Recognition of a Mixed Charged and Greasy Helical Surface on the Kinase RsbW

A flat, helical protein surface is hard to grip when oily patches and charges of both signs lie side by side. The site considered here, on the serine/threonine-protein kinase RsbW from Desulfovibrionaceae, is of this kind. Leucines, a phenylalanine and a valine offer greasy contact, while lysines, an arginine, aspartate and glutamates surround them and demand partners of opposite charge. Nearby loops add a leucine, a histidine and a proline. A binder must cover the oily parts without burying a charge unpaired.

The binder is a 77-residue minibinder that meets this surface with its helices 2 and 3. Structures and outcomes alike are computed, and no experiment has confirmed any of them.

Target sequence: MNSEFHITERFGSDLKNLSISAAMVKRCKKELSLPEEIAQKIDLAISEAVSNAIRHAEASKEDGIVLSLKLKGQNLIIRVEDNGPGFDFDNVTEPDLENHPSGGYGIFLIKQVMDKVEYKRVGIINKLTMTKNIAFGESEN

Starting binder sequence: MRLEKALERLEKKADYYEENADDEDLEEAYKYRRAYKYFNFFMKEGGSEEIRKILVWYLREFGFEDADELIEFILNF

The predicted pose of the binder on its target:
Amino acid sequence: MNSEFHITERFGSDLKNLSISAAMVKRCKKELSLPEEIAQKIDLAISEAVSNAIRHAEASKEDGIVLSLKLKGQNLIIRVEDNGPGFDFDNVTEPDLENHPSGGYGIFLIKQVMDKVEYKRVGIINKLTMTKNIAFGESEN
Amino acid sequence: MRLEKALERLEKKADYYEENADDEDLEEAYKYRRAYKYFNFFMKEGGSEEIRKILVWYLREFGFEDADELIEFILNF
């Protein structure tokens, strides 16, 4: 396992750029020897976080989205930054699917798969920080 | 077996649109890939009642050919 892992990519708000985030997860899984189950949770959370950033940063089609993955001890720290108007991560309650919700349910999924989720707006930058503990043993047979 | 077949169909559809995508097909590629990831997660982890509601809503909204079978599985898991 690589104890000093840190990768960062910048990209615009185009849906095709989800392939960039997928590649980063694949690289993270390989370099950290993550079990498939943990890698799938990380992939799901990143996919939802980045797609939300892309959709909310629609007016900024240039490199306004930053995705970084950094290993700190046994915790993988994942940060998604965007320069959009932001969205309501702090007060997500049970999804109201009966009234045609157009978003917000990805937040529930992220919270289900990550160990810690923090959202902060600093100036015009939205910062979503997700933490996943990756302490794991080797795969059995 | 029917569930594994449905998951395979989602993956094949996602692959197809991603391989044949022009700008207009990117939304379809995204929808199929997301459906595959959500259902694959549910197959392995299950989920809270909220996760089940989200998956059922998504399956109904997108109109997958196998939606009724997948919804029945999720509701009974």
């Amino acid at each position: 396992m690589n104890s000093e892992f840190h990768i960062t990519e910048r990209f615009g708000s185009d849906l095709k750029n989800l392939s960039i985030s997928a590649a980063m997860v694949k690289r993270c899984k390989k370099e950290l020897s993550l079990p498939e189950e943990i890698a799938q949770k990380i992939d799901l959370a990143i996919s939802e976080a980045v797609s939300n950033a892309i959709r909310h940063a629609e007016a900024s089609k240039e490199d306004g989205i930053v995705l970084s993955l950094k290993l700190k001890g046994q915790n993988l720290i994942i940060r998604v930054e965007d320069n959009g108007p932001g969205f309501d991560f702090d007060n997500v309650t049970e999804p109201d699917l009966e009234n045609h919700p157009s978003g917000g349910y990805g937040i529930f999924l992220i919270k289900q798969v990550m160990d810690k989720v923090e959202y902060k707006r600093v100036g015009i930058i939205n910062k979503l920080t997700m933490t996943k503990n990756i302490a794991f043993g080797e795969s059995e047979n | 077996m029917r569930l594994e077949k449905a998951l395979e169909r989602l993956e094949k559809k996602a692959d197809y649109y991603e391989e044949n995508a022009d700008d207009e097909d990117l939304e379809e590629a995204y929808k199929y890939r997301r459906a595959y990831k959500y259902f694959n997660f549910f197959m392995k982890e299950g989920g809270s009642e909220e996760i089940r509601k989200i998956l059922v809503w998504y399956l109904r909204e997108f109109g997958f050919e196998d939606a009724d079978e997948l919804i029945e599985f999720i509701l009974n898991f």

In the starting model, the binder's Tyr30 lay against the target's Leu15, Leu18, Ser51 and Arg55, and its Tyr38 against Leu44, Glu48 and Leu109. Binder residues Arg34 and Lys37 formed salt bridges with the target's Glu48 and Asp43. On helix 3, binder residues Ile51, Ile54 and Trp57 covered a greasy stretch that included the target's Leu97, Tyr105, Phe108 and Leu109. Each mutant below carried its substitutions on the working design, meaning the best design up to that point.

The first mutant was E27W, near the start of the binder's helix 2. It was predicted to be damaging, and the working design stayed as it was. Glu27 had touched the target's Leu15 and paired with its Arg55, whereas Trp27 could not be placed with confidence. Trading a charge for a large aromatic ring probably forfeited the ionic partner without securing a greasy one.

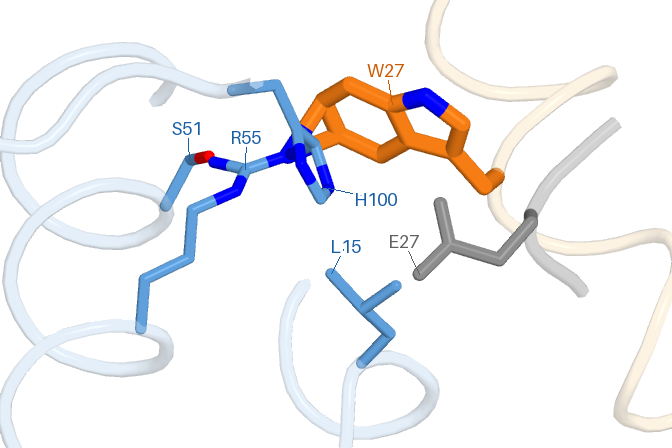
Close-up of E27W, with the old side chain in gray, the new one in orange and the target's Leu15, Ser51, Arg55 and His100 in blue. Only one of the repeated predictions is pictured each time, with dashes for its possible hydrogen bonds; some don't hold up in repeat predictions, and the text doesn't count them.

The next mutant, Y38I/W57K, changed the middle of helix 2 and the outer part of helix 3. It was predicted to be strongly advantageous and became the working design. Ile38 kept only the contact with the target's Leu109, giving up Leu44 and the hydrogen bond to Glu48. Lys57 still lay against the target's Leu97 and Tyr105 and added a hydrogen bond to the backbone of Leu97. That polar gain may have helped, but the two substitutions were not separated.

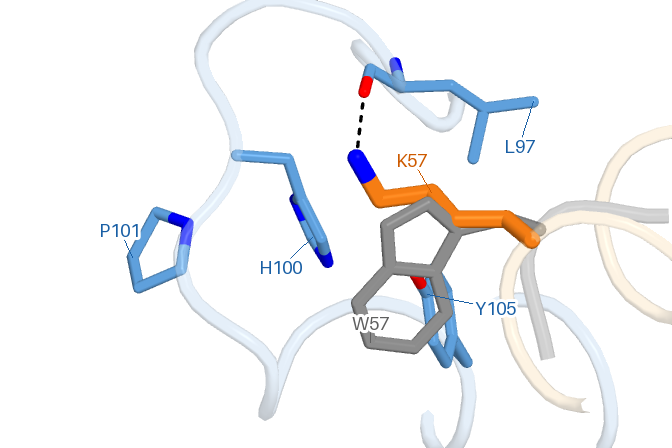
Close-up of W57K beside the target's Leu97, His100, Pro101 and Tyr105.

E45Q/I51S/I54L followed, touching the end of helix 2 and two greasy positions on helix 3. This mutant was predicted to be strongly damaging and was set aside. Ile54 had rested on the target's Leu97, Tyr105 and Phe108, and Ile51 had lightly met Phe108, Leu109 and Gln112. None of the three new side chains settled into a reliable position. Serine's small polar side chain suits an oily patch poorly, which may be part of the reason, though the blame cannot be divided.

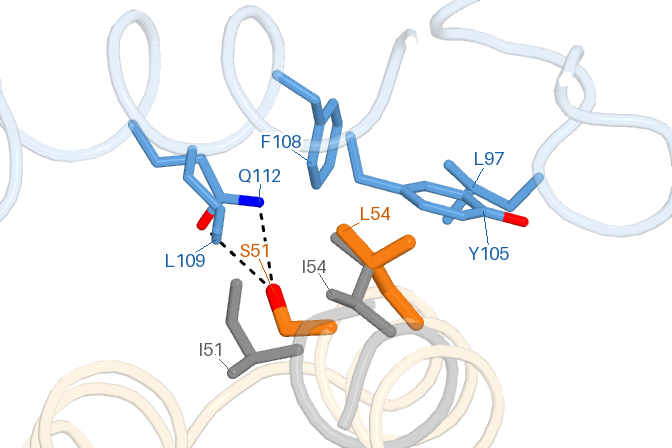
Close-up of I54L and I51S near the target's Leu97, Tyr105, Phe108, Leu109 and Gln112.

E50K reversed a charge at the start of helix 3. Alone, it was predicted to be tolerated, with no real change, and the working design was kept. Both side chains lay against the target's Phe108, and Lys50 also formed a salt bridge with the target's Glu94. Opposite charges explain the new pair, but Tyr30 lost its contact with Arg55 in the same model, which may have offset it.

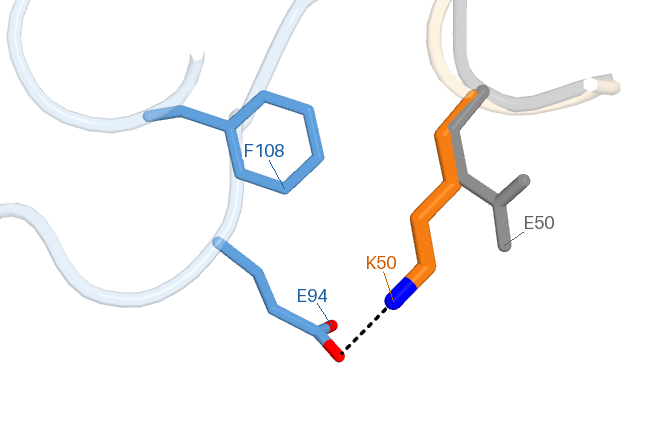
Close-up of E50K with the target's Glu94 and Phe108.

K44S, near the end of helix 2, was also made alone. It was predicted to be advantageous and was carried forward. Lys44 had only grazed the target's Gln40, and Ser44 made no lasting contact at all. Elsewhere, the binder's Glu45 regained a salt bridge with the target's Lys41, and Arg34 gained a hydrogen bond to Tyr105. Contacts at position 44 itself do not explain the gain.

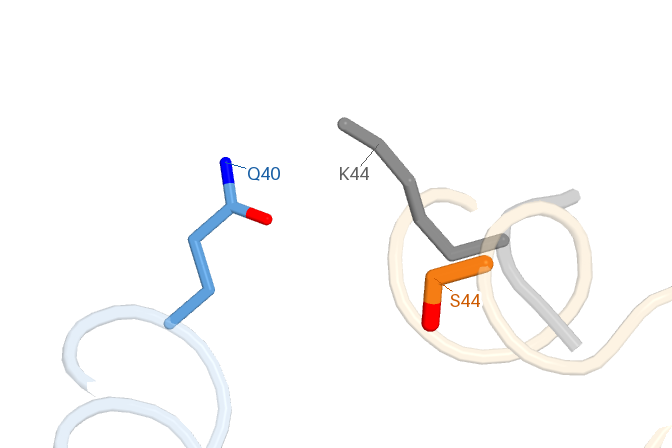
Close-up of K44S and the target's Gln40.

The mutant E28I/K37R/K57E/Y58L spread four substitutions over helices 2 and 3. Together they were predicted to be tolerated, leaving the working design unchanged. Arg37 kept the salt bridge that Lys37 had made with the target's Asp43 and reached Leu44 and Ser47 as well. Glu57 exchanged contact with Leu97 for a hydrogen bond to Tyr105, while Leu58 lost the touch on Tyr105 that Tyr58 had made. Position 28 met nothing before or after. Gains and losses seem to have balanced.

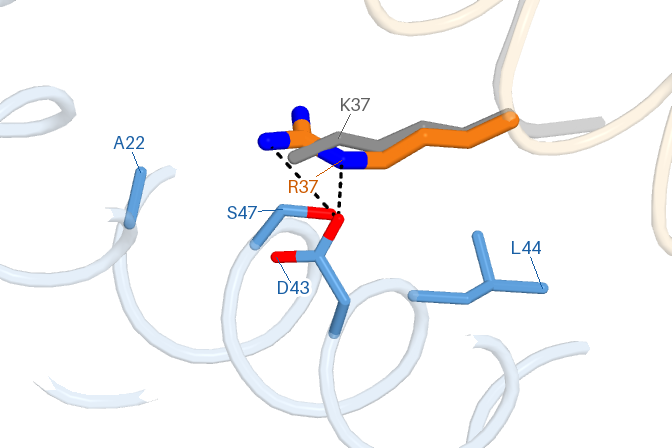
Close-up of K37R near the target's Ala22, Asp43, Leu44 and Ser47.

A21G/E28I/F41V combined a loop position with two on helix 2. The set was predicted to be advantageous and entered the working design. Positions 21 and 28 had no lasting contact with the target in either version. Phe41 had covered the target's Leu44, Gln112 and Val113; the smaller Val41 sat instead against Gln40, Lys41 and Leu44. Valine's lesser bulk may suit this spot, but the benefit belongs to the set.

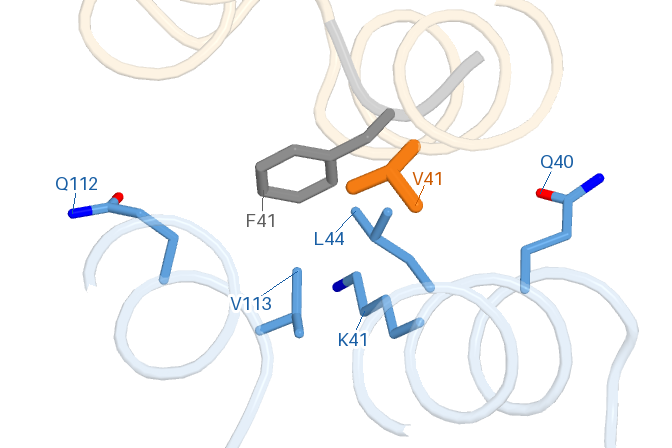
Close-up of F41V with the target's Gln40, Lys41, Leu44, Gln112 and Val113.

With L26M/F39L/N40R/I54V, three substitutions fell on helix 2 and one on helix 3. This mutant was predicted to be advantageous, and all four were carried forward. Met26 rested on the target's Lys16, which Leu26 had only brushed. Arg40 kept the contact with Gln40 and added a salt bridge to Asp43, while Val54 held Tyr105 and Leu109 and gained Phe108. Position 39 did not meet the target. The new pairing of opposite charges is a plausible contributor, not a proven one.

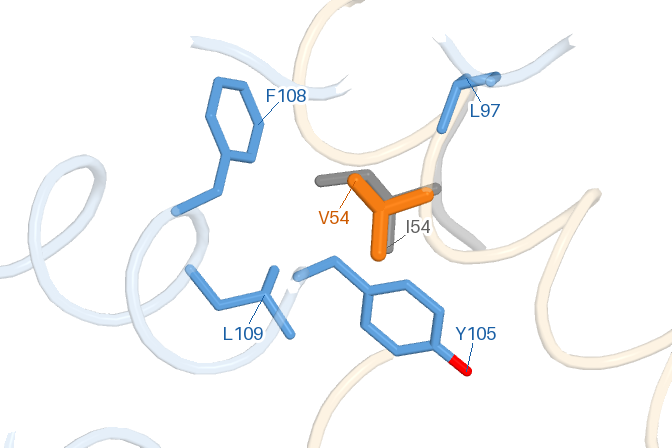
Close-up of I54V beside the target's Leu97, Tyr105, Phe108 and Leu109.

G21N returned to the loop before helix 2. It was predicted to be tolerated, essentially neutral, and was not adopted. Gly21 and Asn21 alike made only marginal contact with the target's Lys16, so the added polar side chain had little to act on.

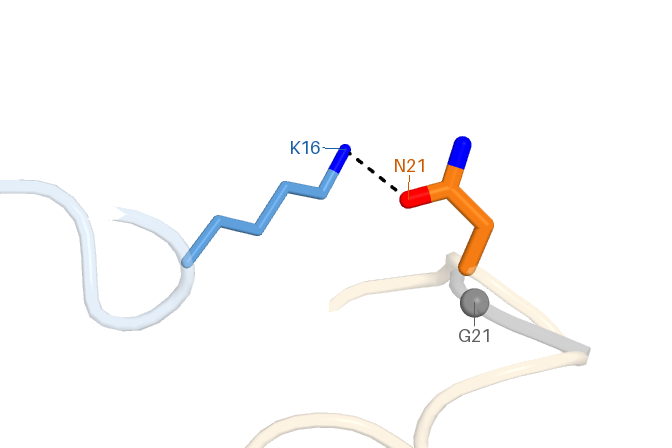
Close-up of G21N and the target's Lys16.

K57E/D68N paired a charge reversal on helix 3 with a change on helix 4. The mutant was predicted to be tolerated, and the working design did not change. Lys57 had touched the target's Leu97, His100 and Tyr105 and formed a hydrogen bond to the backbone of His100. Glu57 kept Leu97 and Tyr105 but lost His100. Position 68 was away from the target throughout. The surviving contacts may account for the small effect.

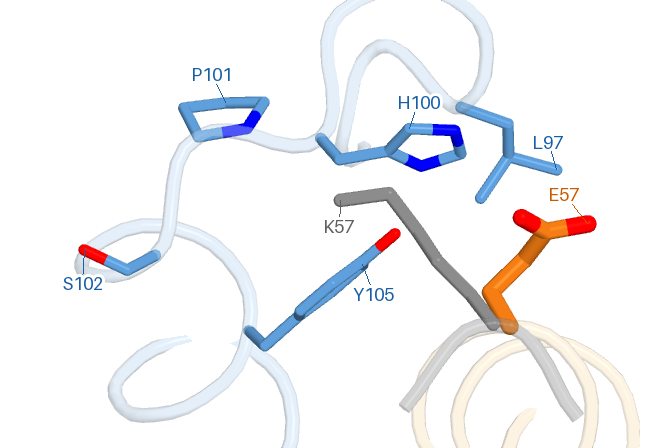
Close-up of K57E near the target's Leu97, His100, Pro101, Ser102 and Tyr105.

M26I/V41N/V54L altered three contact positions at once. It was predicted to be strongly damaging and was dropped. Ile26 kept Lys16 and even added Leu15. Asn41 formed a hydrogen bond to the backbone of the target's Gln40 but lost Lys41, and Leu54 held only Tyr105, without Phe108 or Leu109. The lost greasy contact at position 54 is a reasonable suspect, although the three effects were not isolated.

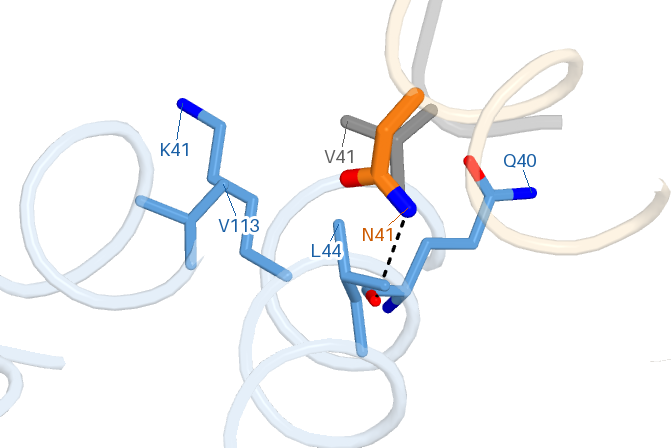
Close-up of V41N with the target's Gln40, Lys41, Leu44 and Val113.

N20I/K37R/E50K/Y58L drew on helices 1, 2 and 3. It was predicted to be tolerated, and the working design stood. Arg37 again kept Asp43 and added the target's Leu44 and Ser47. Lys50 lay against Phe108 and Gln112 just as Glu50 had, and Leu58 still met Tyr105. Position 20 had no target contact. With most contacts preserved, a small effect is unsurprising.

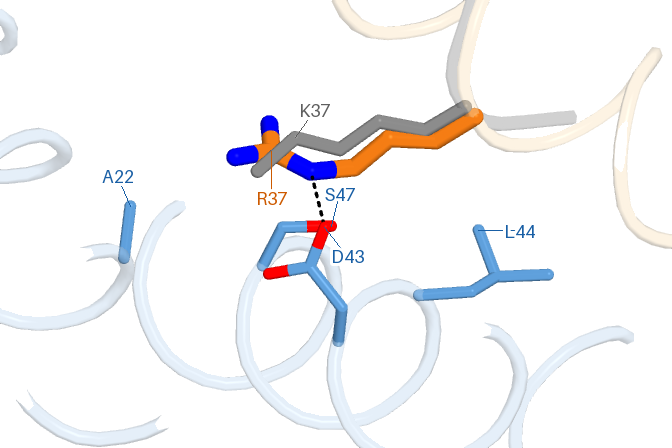
Close-up of K37R, here within N20I/K37R/E50K/Y58L, and the target's Ala22, Asp43, Leu44 and Ser47.

E27P placed a proline near the start of helix 2. On its own it was predicted to be tolerated, with no meaningful change, and it was not carried forward. Pro27 only skimmed the target's Leu15, which Glu27 had covered more firmly, and Tyr30 lost Arg55. In partial exchange, the binder's Asp23 formed a salt bridge with the target's Lys16, a pairing of opposite charges that may have compensated.

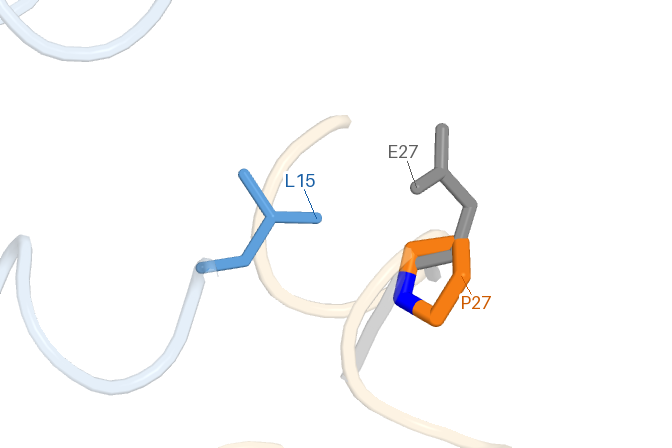
Close-up of E27P and the target's Leu15.

Y58F removed a single hydroxyl group on helix 3. It was predicted to be tolerated, and Tyr58 was retained. The contact with the target's Tyr105 became fainter in the model. The hydroxyl had made no hydrogen bond to the target, which may be why its loss mattered little.

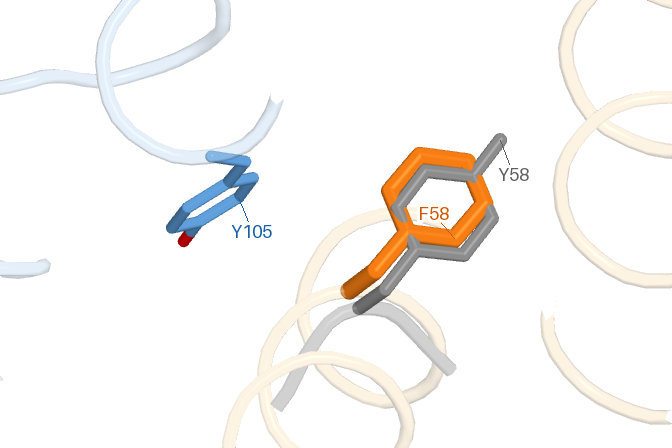
Close-up of Y58F and the target's Tyr105.

K12S/K37R/E50K/Y58L resembled an earlier combination, with a helix 1 change at position 12 in place of the one at position 20. It too was predicted to be tolerated, and the working design remained. Position 12 never met the target. Arg37 kept its salt bridge with Asp43 while reaching Leu44 and Ser47, and positions 50 and 58 held their former contacts. Conserving the positive charge at position 37 probably helped to keep the effect small.

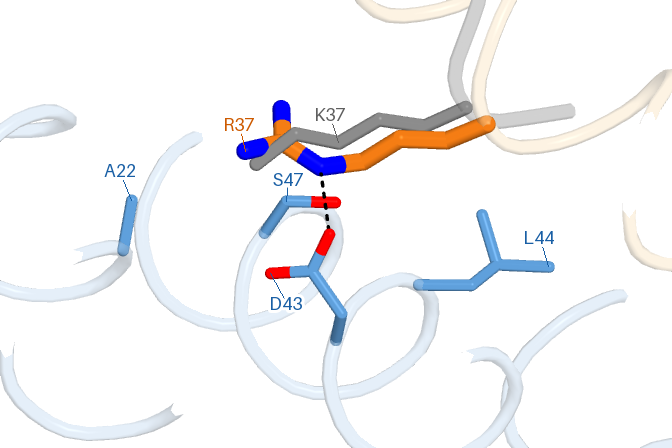
Close-up of K37R, here within K12S/K37R/E50K/Y58L, and the target's Ala22, Asp43, Leu44 and Ser47.

Y30D/R40L/V41E rewrote three contacts on helix 2. The mutant was predicted to be damaging and was rejected. Asp30 formed a salt bridge with the target's Arg55 but gave up Leu15, Leu18 and Ser51. Leu40 lost the salt bridge to Asp43, while Glu41 gained one with Lys41. One likely weakness is that a small charged side chain cannot cover leucines as tyrosine does, but no single substitution can be blamed.

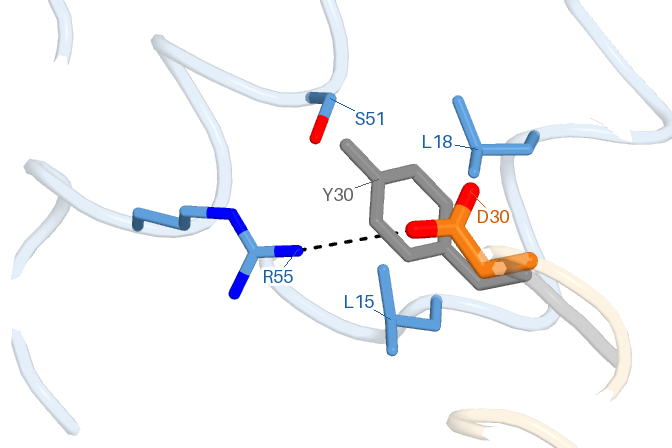
Close-up of Y30D with the target's Leu15, Leu18, Ser51 and Arg55.

Y58I replaced the same helix 3 tyrosine with a branched aliphatic residue. It was predicted to be tolerated, and the working design was unchanged. Ile58 still lay against the target's Tyr105, so greasy contact there does not appear to require an aromatic ring.

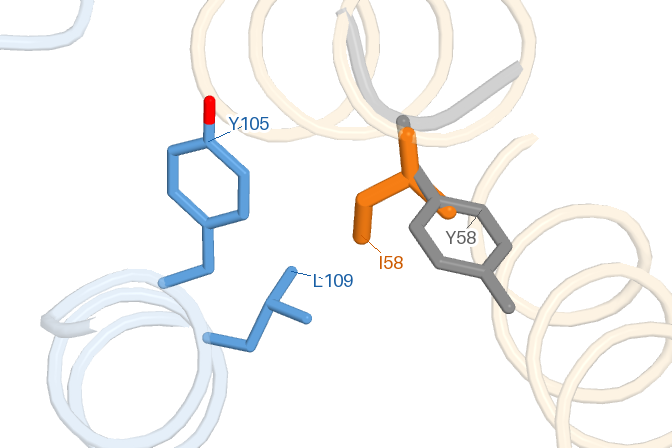
Close-up of Y58I near the target's Tyr105 and Leu109.

R34F/K37Q/K53L/E61D changed two positions on helix 2 and two on helix 3. It was predicted to be strongly damaging and was not adopted. Phe34 met the target's Leu44, Glu48 and Leu109 but lost the salt bridge with Glu48 and the contact with Tyr105. Gln37 replaced the salt bridge to Asp43 with hydrogen bonds to Asp43 and Ser47. Leu53 lost Leu97, and Asp61 made only slight contact, as Glu61 had. Removing positive charges that faced acidic residues probably contributed, though the shares are unknown.

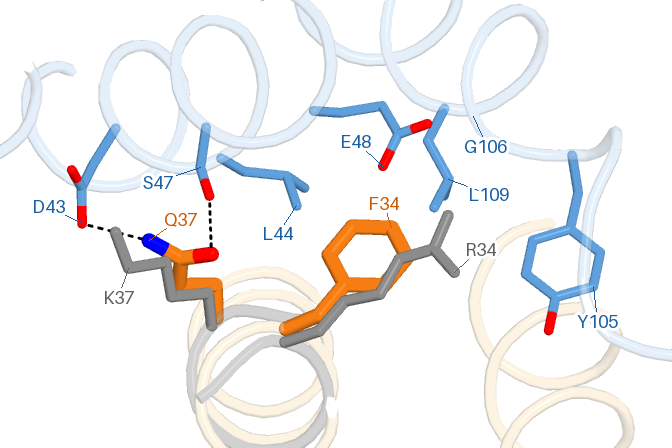
Close-up of R34F and K37Q with the target's Asp43, Leu44, Ser47, Glu48, Tyr105, Gly106 and Leu109.

The best design overall was therefore the one built up through L26M/F39L/N40R/I54V. It also carried Y38I/W57K, K44S and A21G/E28I/F41V, and it was predicted to be far better than the starting binder.

Final binder sequence: MRLEKALERLEKKADYYEENGDDEDMEIAYKYRRAYKILRVFMSEGGSEEIRKVLVKYLREFGFEDADELIEFILNF

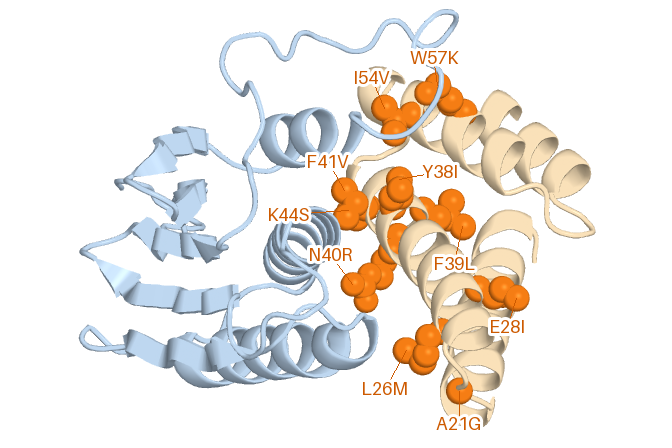
The whole final complex, with the target in pale blue, the binder in pale orange and the side chains that differ from the start as orange spheres.

Taken together, the predictions favor a binder whose helix 2 matches charge and grease in turn. Position 30 appears to want a large aromatic side chain over the target's Leu15 and Leu18. Positions 34, 37 and 40 favor positive charge facing Glu48 and Asp43, and at position 37 arginine serves about as well as lysine. Position 41 seems best filled by a modest greasy residue such as valine; asparagine and glutamate appeared there only in damaging combinations. Isoleucine at position 38 belongs to the strongest improvement, but its own share is unknown.

On helix 3, positions 51 and 54 favor greasy side chains against the target's Phe108 and Leu109. Valine is the preferred choice at 54, since leucine appeared there in two strongly damaging sets, though never alone. Lysine is the safer choice at 53. Position 57 accepts lysine or glutamate, position 50 accepts either charge, and position 58 accepts tyrosine, phenylalanine, isoleucine or leucine.

The predictions advise against tryptophan at position 27, where proline was tolerated, and favor serine over lysine at position 44. They also caution against giving up the positive charges opposite Glu48 and Asp43, or putting small polar side chains over the oily patch. Where substitutions were tested only together, these remain leanings, and testing them singly would be the natural next step.